User: The target is a MarR family transcriptional regulator from Dyadobacter.

Target sequence: MKKDSILTVFFSAIEKDQRLGISHIGLCVTLICLWEKQGFKGPVDAFGKEIMRLSRIASTATYQKLLRQLVQYGYIRYLPSYYKGKASKIFLYLKPSEERGD

Starting nanobody, numbered sequentially along the chain: QVQLQESGGGLVQAGGSLRLSCAASGQTSRIGDTGWFRQAPGKEREFVALIIRIGGITYYADSVQGRFTISRDNAETTVYLQMNSLKPEDTAVYYCAAADRRRRDFNDPFAYWGQGTQVTVSS

A model of the two together, with the target as the first chain:
Amino acid sequence: MKKDSILTVFFSAIEKDQRLGISHIGLCVTLICLWEKQGFKGPVDAFGKEIMRLSRIASTATYQKLLRQLVQYGYIRYLPSYYKGKASKIFLYLKPSEERGD
Amino acid sequence: QVQLQESGGGLVQAGGSLRLSCAASGQTSRIGDTGWFRQAPGKEREFVALIIRIGGITYYADSVQGRFTISRDNAETTVYLQMNSLKPEDTAVYYCAAADRRRRDFNDPFAYWGQGTQVTVSS
Repeated sequence: MKKDSILTVFFSAIEKDQRLGISHIGLCVTLICLWEKQGFKGPVDAFGKEIMRLSRIASTATYQKLLRQLVQYGYIRYLPSYYKGKASKIFLYLKPSEERGD
Repeated sequence: QVQLQESGGGLVQAGGSLRLSCAASGQTSRIGDTGWFRQAPGKEREFVALIIRIGGITYYADSVQGRFTISRDNAETTVYLQMNSLKPEDTAVYYCAAADRRRRDFNDPFAYWGQGTQVTVSS
């Protein structure tokens, strides 16, 4: 029971956060898997279409809404790409950030 | 208001090292995640490194992984970038940037930027 897995850390962090629905959880798990495929090196560096496909999010509008909410809730930091052909970067916090100004 | 001031840039031979500093002043309690970006002439500004304020998790661009280390002092008002094994391709203006703890802007995640410091790596 030493050295919790990333999934264990994630689910512990969201345990009492009732703002998160199944779509948020699915997106986060997708991001964790992509990060693992990168060897946990750097931020998640994948195109939105790939993330949507893996997470089963059908519309760009829904995807953007979920991302904005995860940023607002403090689970990720999103760095948009200003250039075609370059992926946005997503930094995982694995737990809510204390930067909400409460 | 928060002001960020970079220092430590300069000219160095390939294979050498430099340490950049980013000192924050003003309303420093507003400072959140802090990082480094760089821009070479005629190229897009690119992400280099980020340190998360809570917990201190660090992230690096693939091009600098293993060569650069981001850190911060105990007072959390100065962030450093230790750059080892420098290559001519690392030549750029390096910018310090910080998020605002009270504002989460999805499209503009870094509210505060320094003026930049030049790093030139000669072959």

All structures here are computed, so every effect on binding is a prediction, not a measurement.

Is mutating the binder's leucine 50 to valine and phenylalanine 106 to valine a gain or a loss for binding?

Advisor: A large predicted loss. In the starting binder, Leu50 rests on target Phe91, and Phe106 in CDR3 lies against target Gln64, Leu67, Arg68, Val71 and Tyr78. The mutant has no reliable modelled placement. Valine may be too short at either site, and the starting design remains the parent sequence.

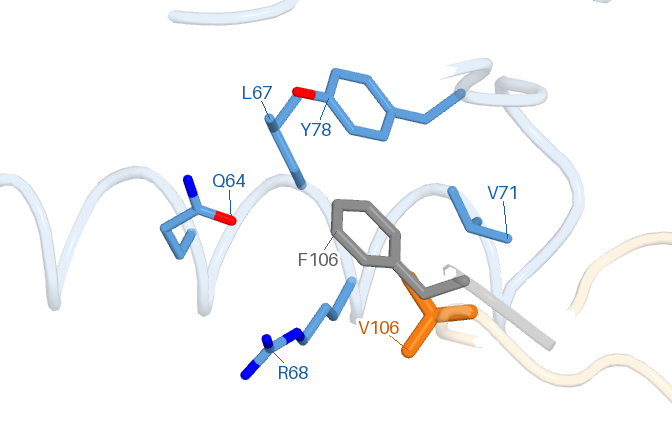
Phenylalanine 106 to valine, with the old side chain gray, the new one orange, and target Gln64, Leu67, Arg68, Val71 and Tyr78 blue. The close-ups each come from a single predicted structure, whose polar contacts are dashed; the text follows the consensus of the predictions, so the two can differ.

User: Do isoleucine 54 to arginine and asparagine 107 to leucine give the target a stronger partner?

Advisor: Yes, a stronger predicted partner, and both mutations enter the parent sequence. Binder Asn107 only grazes target Arg68 and Pro80, whereas Leu107 makes a backbone hydrogen bond to target Tyr82. Position 54 has no steady contact either way. Binder Ile57 gains packing on target Leu94, while binder Glu44 loses it on target Lys86. Neither mutation can be credited alone.

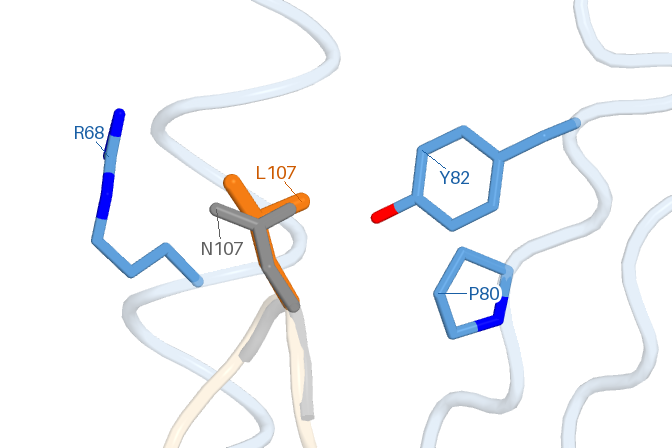
Asparagine 107 to leucine, with target Arg68, Pro80 and Tyr82.

User: With arginine 101 to lysine and phenylalanine 106 to aspartate, is binding stronger or weaker?

Advisor: Much weaker in the prediction, with no dependable pose. Binder Arg101 has no steady contact to lose, so suspicion falls on position 106, where a small charged group replaces the ring lying against target Leu67 and Val71.

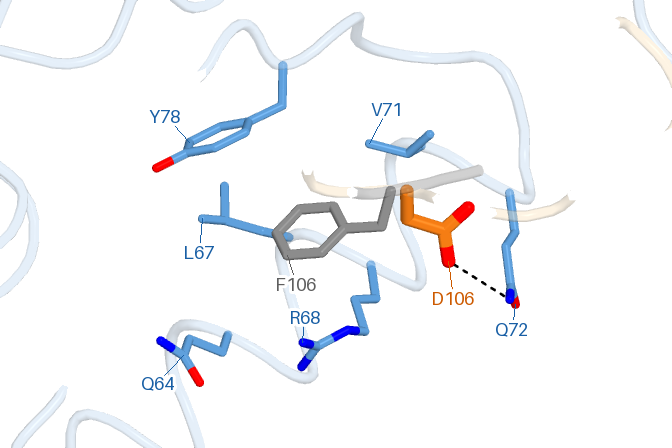
Phenylalanine 106 to aspartate, with target Gln64, Leu67, Arg68, Val71, Gln72 and Tyr78.

User: Following phenylalanine 106 to valine alone, how does the binder compare with the parent sequence?

Advisor: It is predicted to bind worse. Valine only brushes target Val71, where the ring covers a broad, mostly helical patch. The binder shifts, and its Ile57, Arg104 and Pro109 lose packing on target Leu94, Val71 and Leu79, respectively. Hydrophobicity without the ring's size appears insufficient.

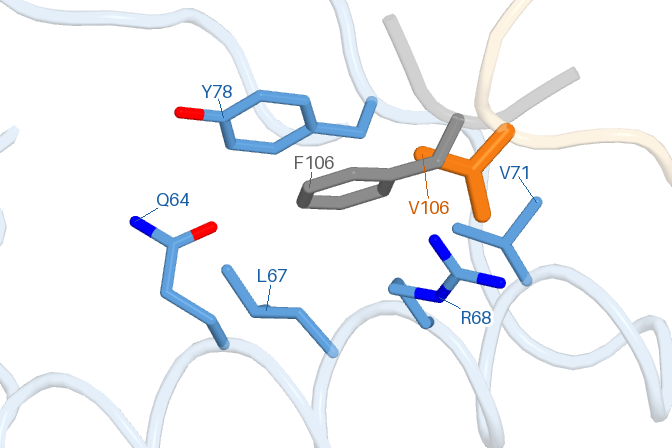
Phenylalanine 106 to valine, with target Gln64, Leu67, Arg68, Val71 and Tyr78.

User: Is binding preserved, improved or reduced following leucine 50 to tyrosine, tyrosine 59 to proline and arginine 103 to tyrosine?

Advisor: Greatly reduced, by prediction, and no convincing complex emerges. In the parent sequence, Tyr59 sits against target Trp35, Gly42, Pro43 and Phe91 and hydrogen bonds to the backbone of target Leu92. Proline offers neither the aromatic ring nor the hydroxyl. Binder Tyr50 might also crowd target Phe91, while binder Arg103 has no lasting contact to lose.

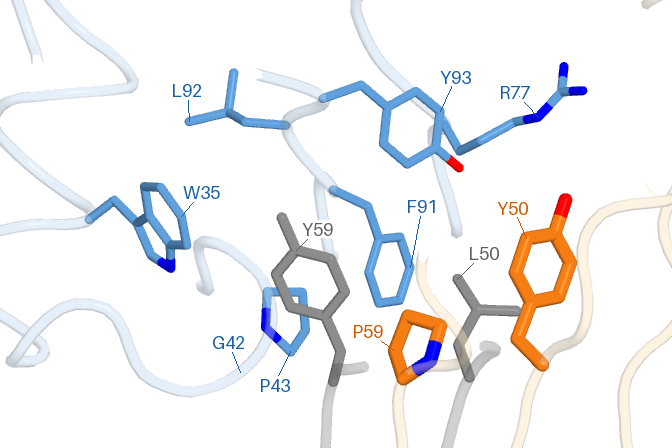
Tyrosine 59 to proline and leucine 50 to tyrosine, with target Trp35, Gly42, Pro43, Arg77, Phe91, Leu92 and Tyr93.

User: Could aspartate 108 to asparagine give the binder a tighter hold?

Advisor: Yes, a tighter predicted hold, and this mutant becomes the parent sequence. The aspartate has no steady contact, and the asparagine only skims target Tyr82. Removing the negative charge may help, but the contacts do not explain the gain.

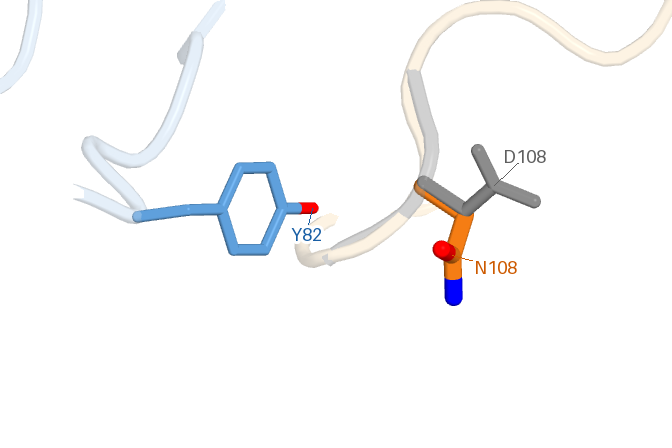
Aspartate 108 to asparagine, with target Tyr82.

User: Is aspartate 33 to phenylalanine with tyrosine 59 to leucine a gain or a loss?

Advisor: A large predicted loss, without a trustworthy pose. Binder Asp33 forms a salt bridge with target Arg77 and a hydrogen bond to target Tyr93, and a phenylalanine side chain can make neither. Leucine at binder position 59 likewise lacks a hydroxyl for the target's Leu92 backbone. Either mutation could be responsible.

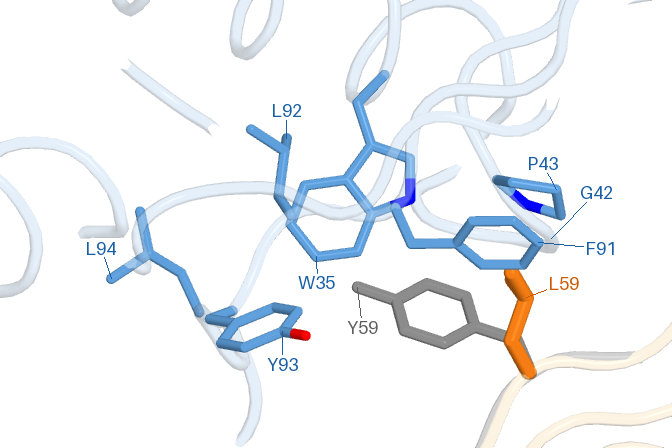
Tyrosine 59 to leucine, overlaid on the parent pose, with target Trp35, Gly42, Pro43 and Phe91 through Leu94.

User: Do glycine 32 to serine and aspartate 33 to glutamate make a stronger partner?

Advisor: No, a far weaker one is predicted. Binder Glu33 keeps the salt bridge to target Arg77, and Ser32 adds a hydrogen bond to that arginine. However, the hydrogen bond to target Tyr93 gives way to packing, binder Pro109 loses its backbone bond to target Arg77, and binder Ile57 leaves target Leu94. Keeping the charge seems insufficient when the surrounding geometry changes.

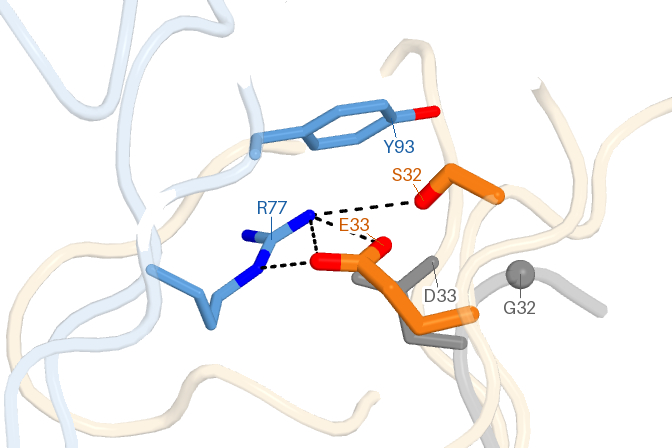
Aspartate 33 to glutamate and glycine 32 to serine, with target Arg77 and Tyr93.

User: Stronger or weaker with glycine 32 to serine, aspartate 33 to glutamate and phenylalanine 110 to valine?

Advisor: Far weaker, as modelled. Binder Ser32 and Glu33 again engage target Arg77, the hydrogen bond to target Tyr93 survives, and binder Arg54 reaches target Ser97. But Val110 gives up the ring's packing on target Arg77 and Leu79. Binder Pro109 again loses its bond to target Arg77, a possible shared weakness of both glutamate mutants.

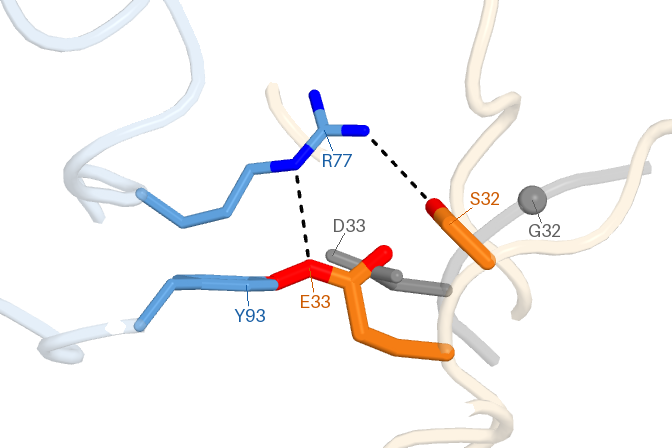
Aspartate 33 to glutamate and glycine 32 to serine in this mutant, with target Arg77 and Tyr93.

User: Following glycine 32 to serine, proline 109 to methionine and phenylalanine 110 to valine, how does the binder compare?

Advisor: It is expected to bind worse than the parent sequence. Binder Met109 spreads over target Arg77, Tyr78, Leu79 and Phe91 and pairs backbones with Tyr78. Val110 retains only target Leu79, and Ser32 has no steady contact. The binder shifts, bringing its Leu107 onto target Leu67, Arg68 and Tyr78, but pulling its Arg104 off target Val71 and Gln72 and its Ile57 off target Leu94. The losses may outweigh the new packing.

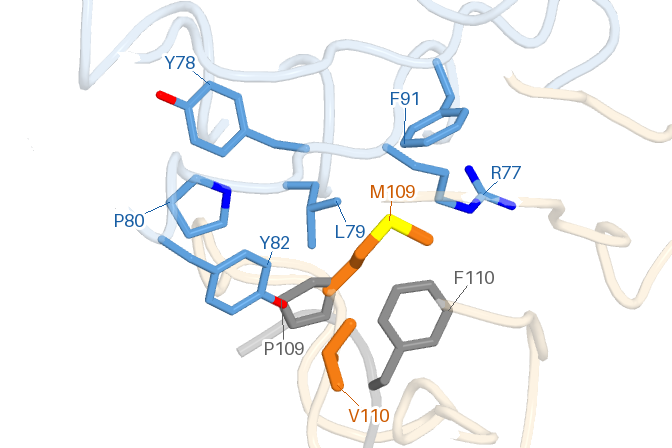
Proline 109 to methionine and phenylalanine 110 to valine, with target Arg77 through Pro80, Tyr82 and Phe91.

User: Is binding preserved, improved or reduced following aspartate 33 to tyrosine and phenylalanine 110 to methionine?

Advisor: Sharply reduced in the prediction, with the binder's placement uncertain. Both original side chains touch target Arg77. Tyrosine cannot replace the salt bridge and may be too bulky, although the methionine could also contribute.

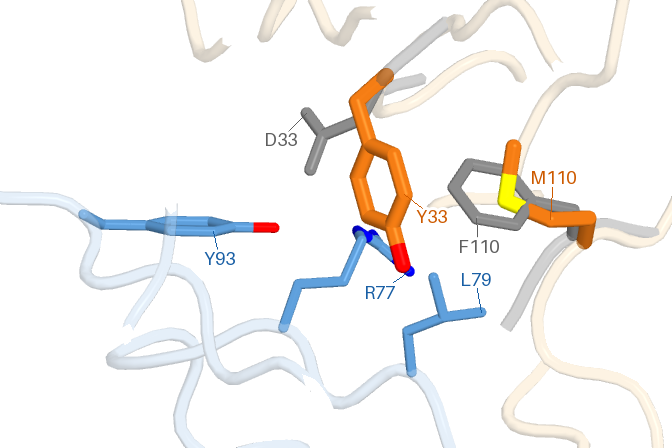
Aspartate 33 to tyrosine and phenylalanine 110 to methionine, overlaid on the parent pose, with target Arg77, Leu79 and Tyr93.

User: Could tyrosine 59 to valine and leucine 107 to proline tighten the hold?

Advisor: No, the predicted hold is much looser. Binder Val59 touches target Pro43, Lys89 and Phe91 but loses Trp35, Gly42 and the bond to Leu92. Binder Pro107 meets target Tyr78 instead of bonding to Tyr82, perhaps because proline has no backbone amide hydrogen. The pose moves, and despite some new contacts, binder Phe37 leaves target Leu79 and binder Phe47 leaves target Pro43 and Phe91.

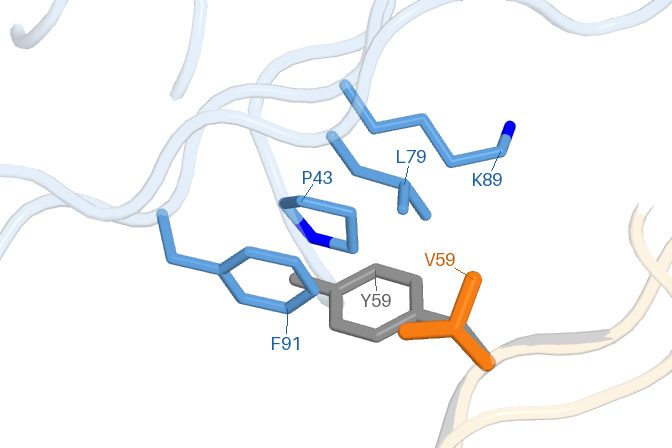
Tyrosine 59 to valine, with the old binder laid onto the new pose beside target Pro43, Leu79, Lys89 and Phe91.

User: Are tyrosine 59 to arginine, phenylalanine 106 to tyrosine and phenylalanine 110 to leucine together a gain or a loss?

Advisor: A heavy predicted loss, with no credible bound arrangement. Arginine brings charge to the largely nonpolar site by target Trp35 and Phe91, tyrosine adds a hydroxyl near target Leu67 and Val71, and leucine removes a ring from target Arg77 and Leu79. Their effects cannot be separated.

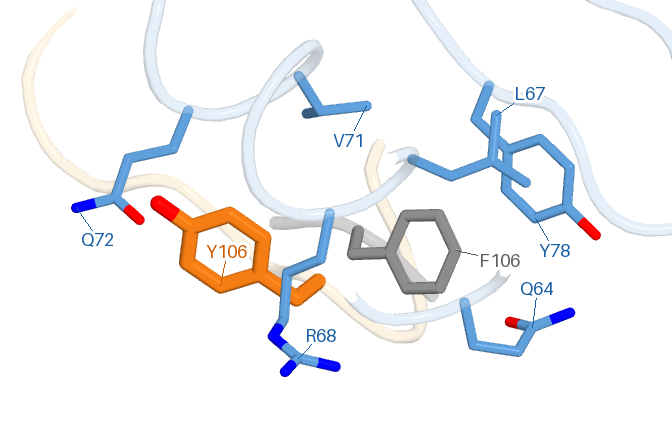
Phenylalanine 106 to tyrosine, overlaid on the parent pose, with target Gln64, Leu67, Arg68, Val71, Gln72 and Tyr78.

User: Do alanine 99 to valine and phenylalanine 106 to aspartate give the target a stronger partner?

Advisor: No, a much weaker predicted partner that cannot be placed reliably. Binder Ala99 only grazes target Arg77. The likelier cause is again Asp106, which probably cannot replace the ring's packing, even with the target's positive Arg68 nearby.

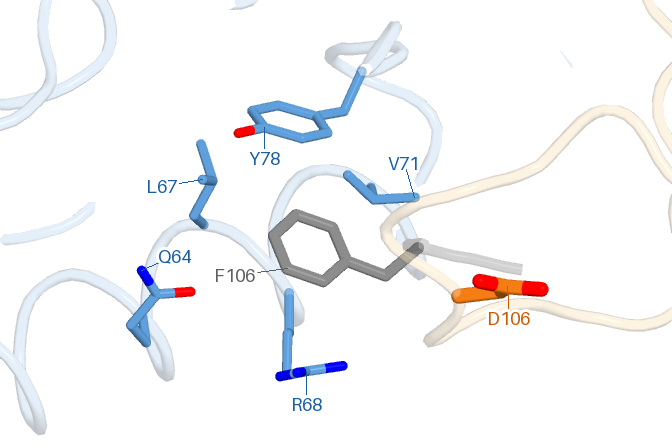
Phenylalanine 106 to aspartate, with target Gln64, Leu67, Arg68, Val71 and Tyr78.

User: Which word fits tyrosine 59 to histidine with phenylalanine 106 to arginine: stronger or weaker?

Advisor: Weaker, by a wide predicted margin, and the pose is unresolved. Histidine may be too short to reach the target's Leu92 backbone, and arginine puts a positive charge beside target Arg68. Either could undermine the interface.

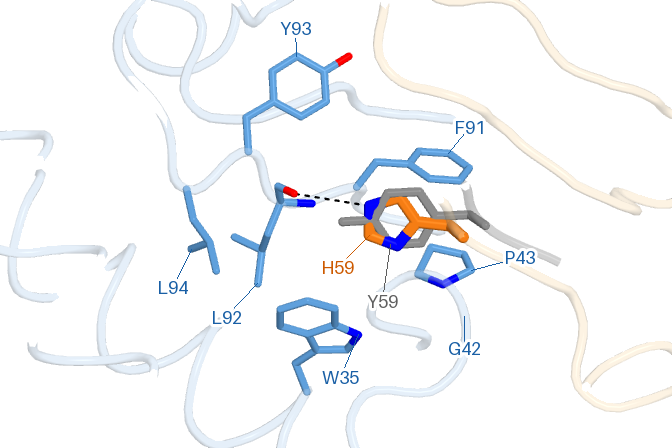
Tyrosine 59 to histidine, with target Trp35, Gly42, Pro43 and Phe91 through Leu94.

User: Following isoleucine 52 to phenylalanine, proline 109 to methionine and phenylalanine 110 to valine, how does the binder compare?

Advisor: It is predicted to bind better than the parent sequence, and all three mutations are kept. Binder Ile52 touches only target Tyr93, whereas Phe52 also reaches Arg77 and Phe91. Met109 again covers target Arg77 through Leu79 and Phe91 and pairs backbones with Tyr78, while Val110 just skims Leu79. As the binder shifts, its Arg54 gains a backbone bond to target Tyr93 and its Arg101 a salt bridge with target Asp102, though losses include its Asp33 bond to Tyr93.

The earlier Met109 and Val110 mutant, with Ser32 and Ile52, fares worse, so the difference lies in adding Phe52, keeping Gly32, or both.

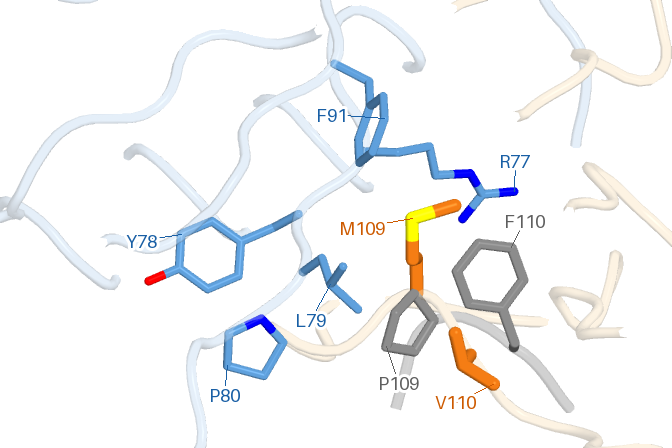
Proline 109 to methionine and phenylalanine 110 to valine, with target Arg77 through Pro80 and Phe91.

User: Which design is best overall?

Advisor: This last mutant, predicted to bind far better than the start and modelled with a confident interface. It carries Phe52, Arg54, Leu107, Asn108, Met109 and Val110.

Final sequence: QVQLQESGGGLVQAGGSLRLSCAASGQTSRIGDTGWFRQAPGKEREFVALIFRRGGITYYADSVQGRFTISRDNAETTVYLQMNSLKPEDTAVYYCAAADRRRRDFLNMVAYWGQGTQVTVSS

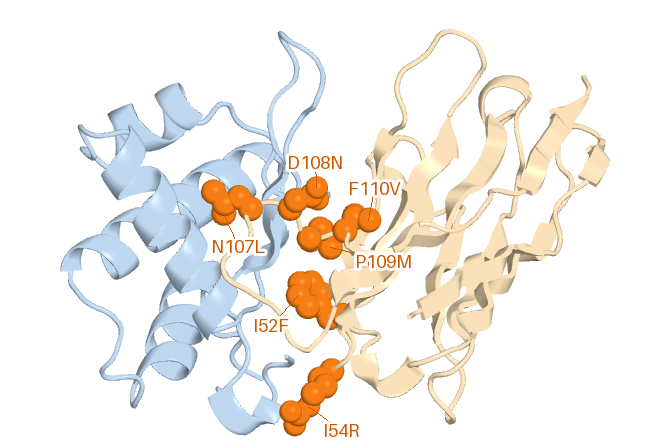
The whole final complex, with the target pale blue, the binder pale orange and side chains that differ from the start as orange spheres.

User: What does this target want from a binder?

Advisor: The predictions favor hydrophobic and aromatic cover over the target's strands around Leu79 and Phe91, supplied by binder Phe37, Phe47, Leu50, Phe52 and Met109. They also favor a short acid at binder position 33 for target Arg77, and tyrosine at 59 for both ring packing and a hydrogen bond to the target's backbone, although neither position is mutated alone. Further salt bridges join binder Glu44 to target Lys86, and binder Arg53 and Arg101 to target Asp102.

The target patch around Leu67, Arg68 and Tyr78 appears to want a large nonpolar side chain. Binder Phe106 fills that role at first, and Leu107 takes it over in the final pose.

The predictions disfavor small or charged replacements for Phe106 while it covers that patch, and every tested combination that replaces binder Asp33 or Tyr59 or introduces Ser32. Binder positions 109 and 110 are best judged in context, since the same pair of mutations appears in both a predicted loss and a predicted gain.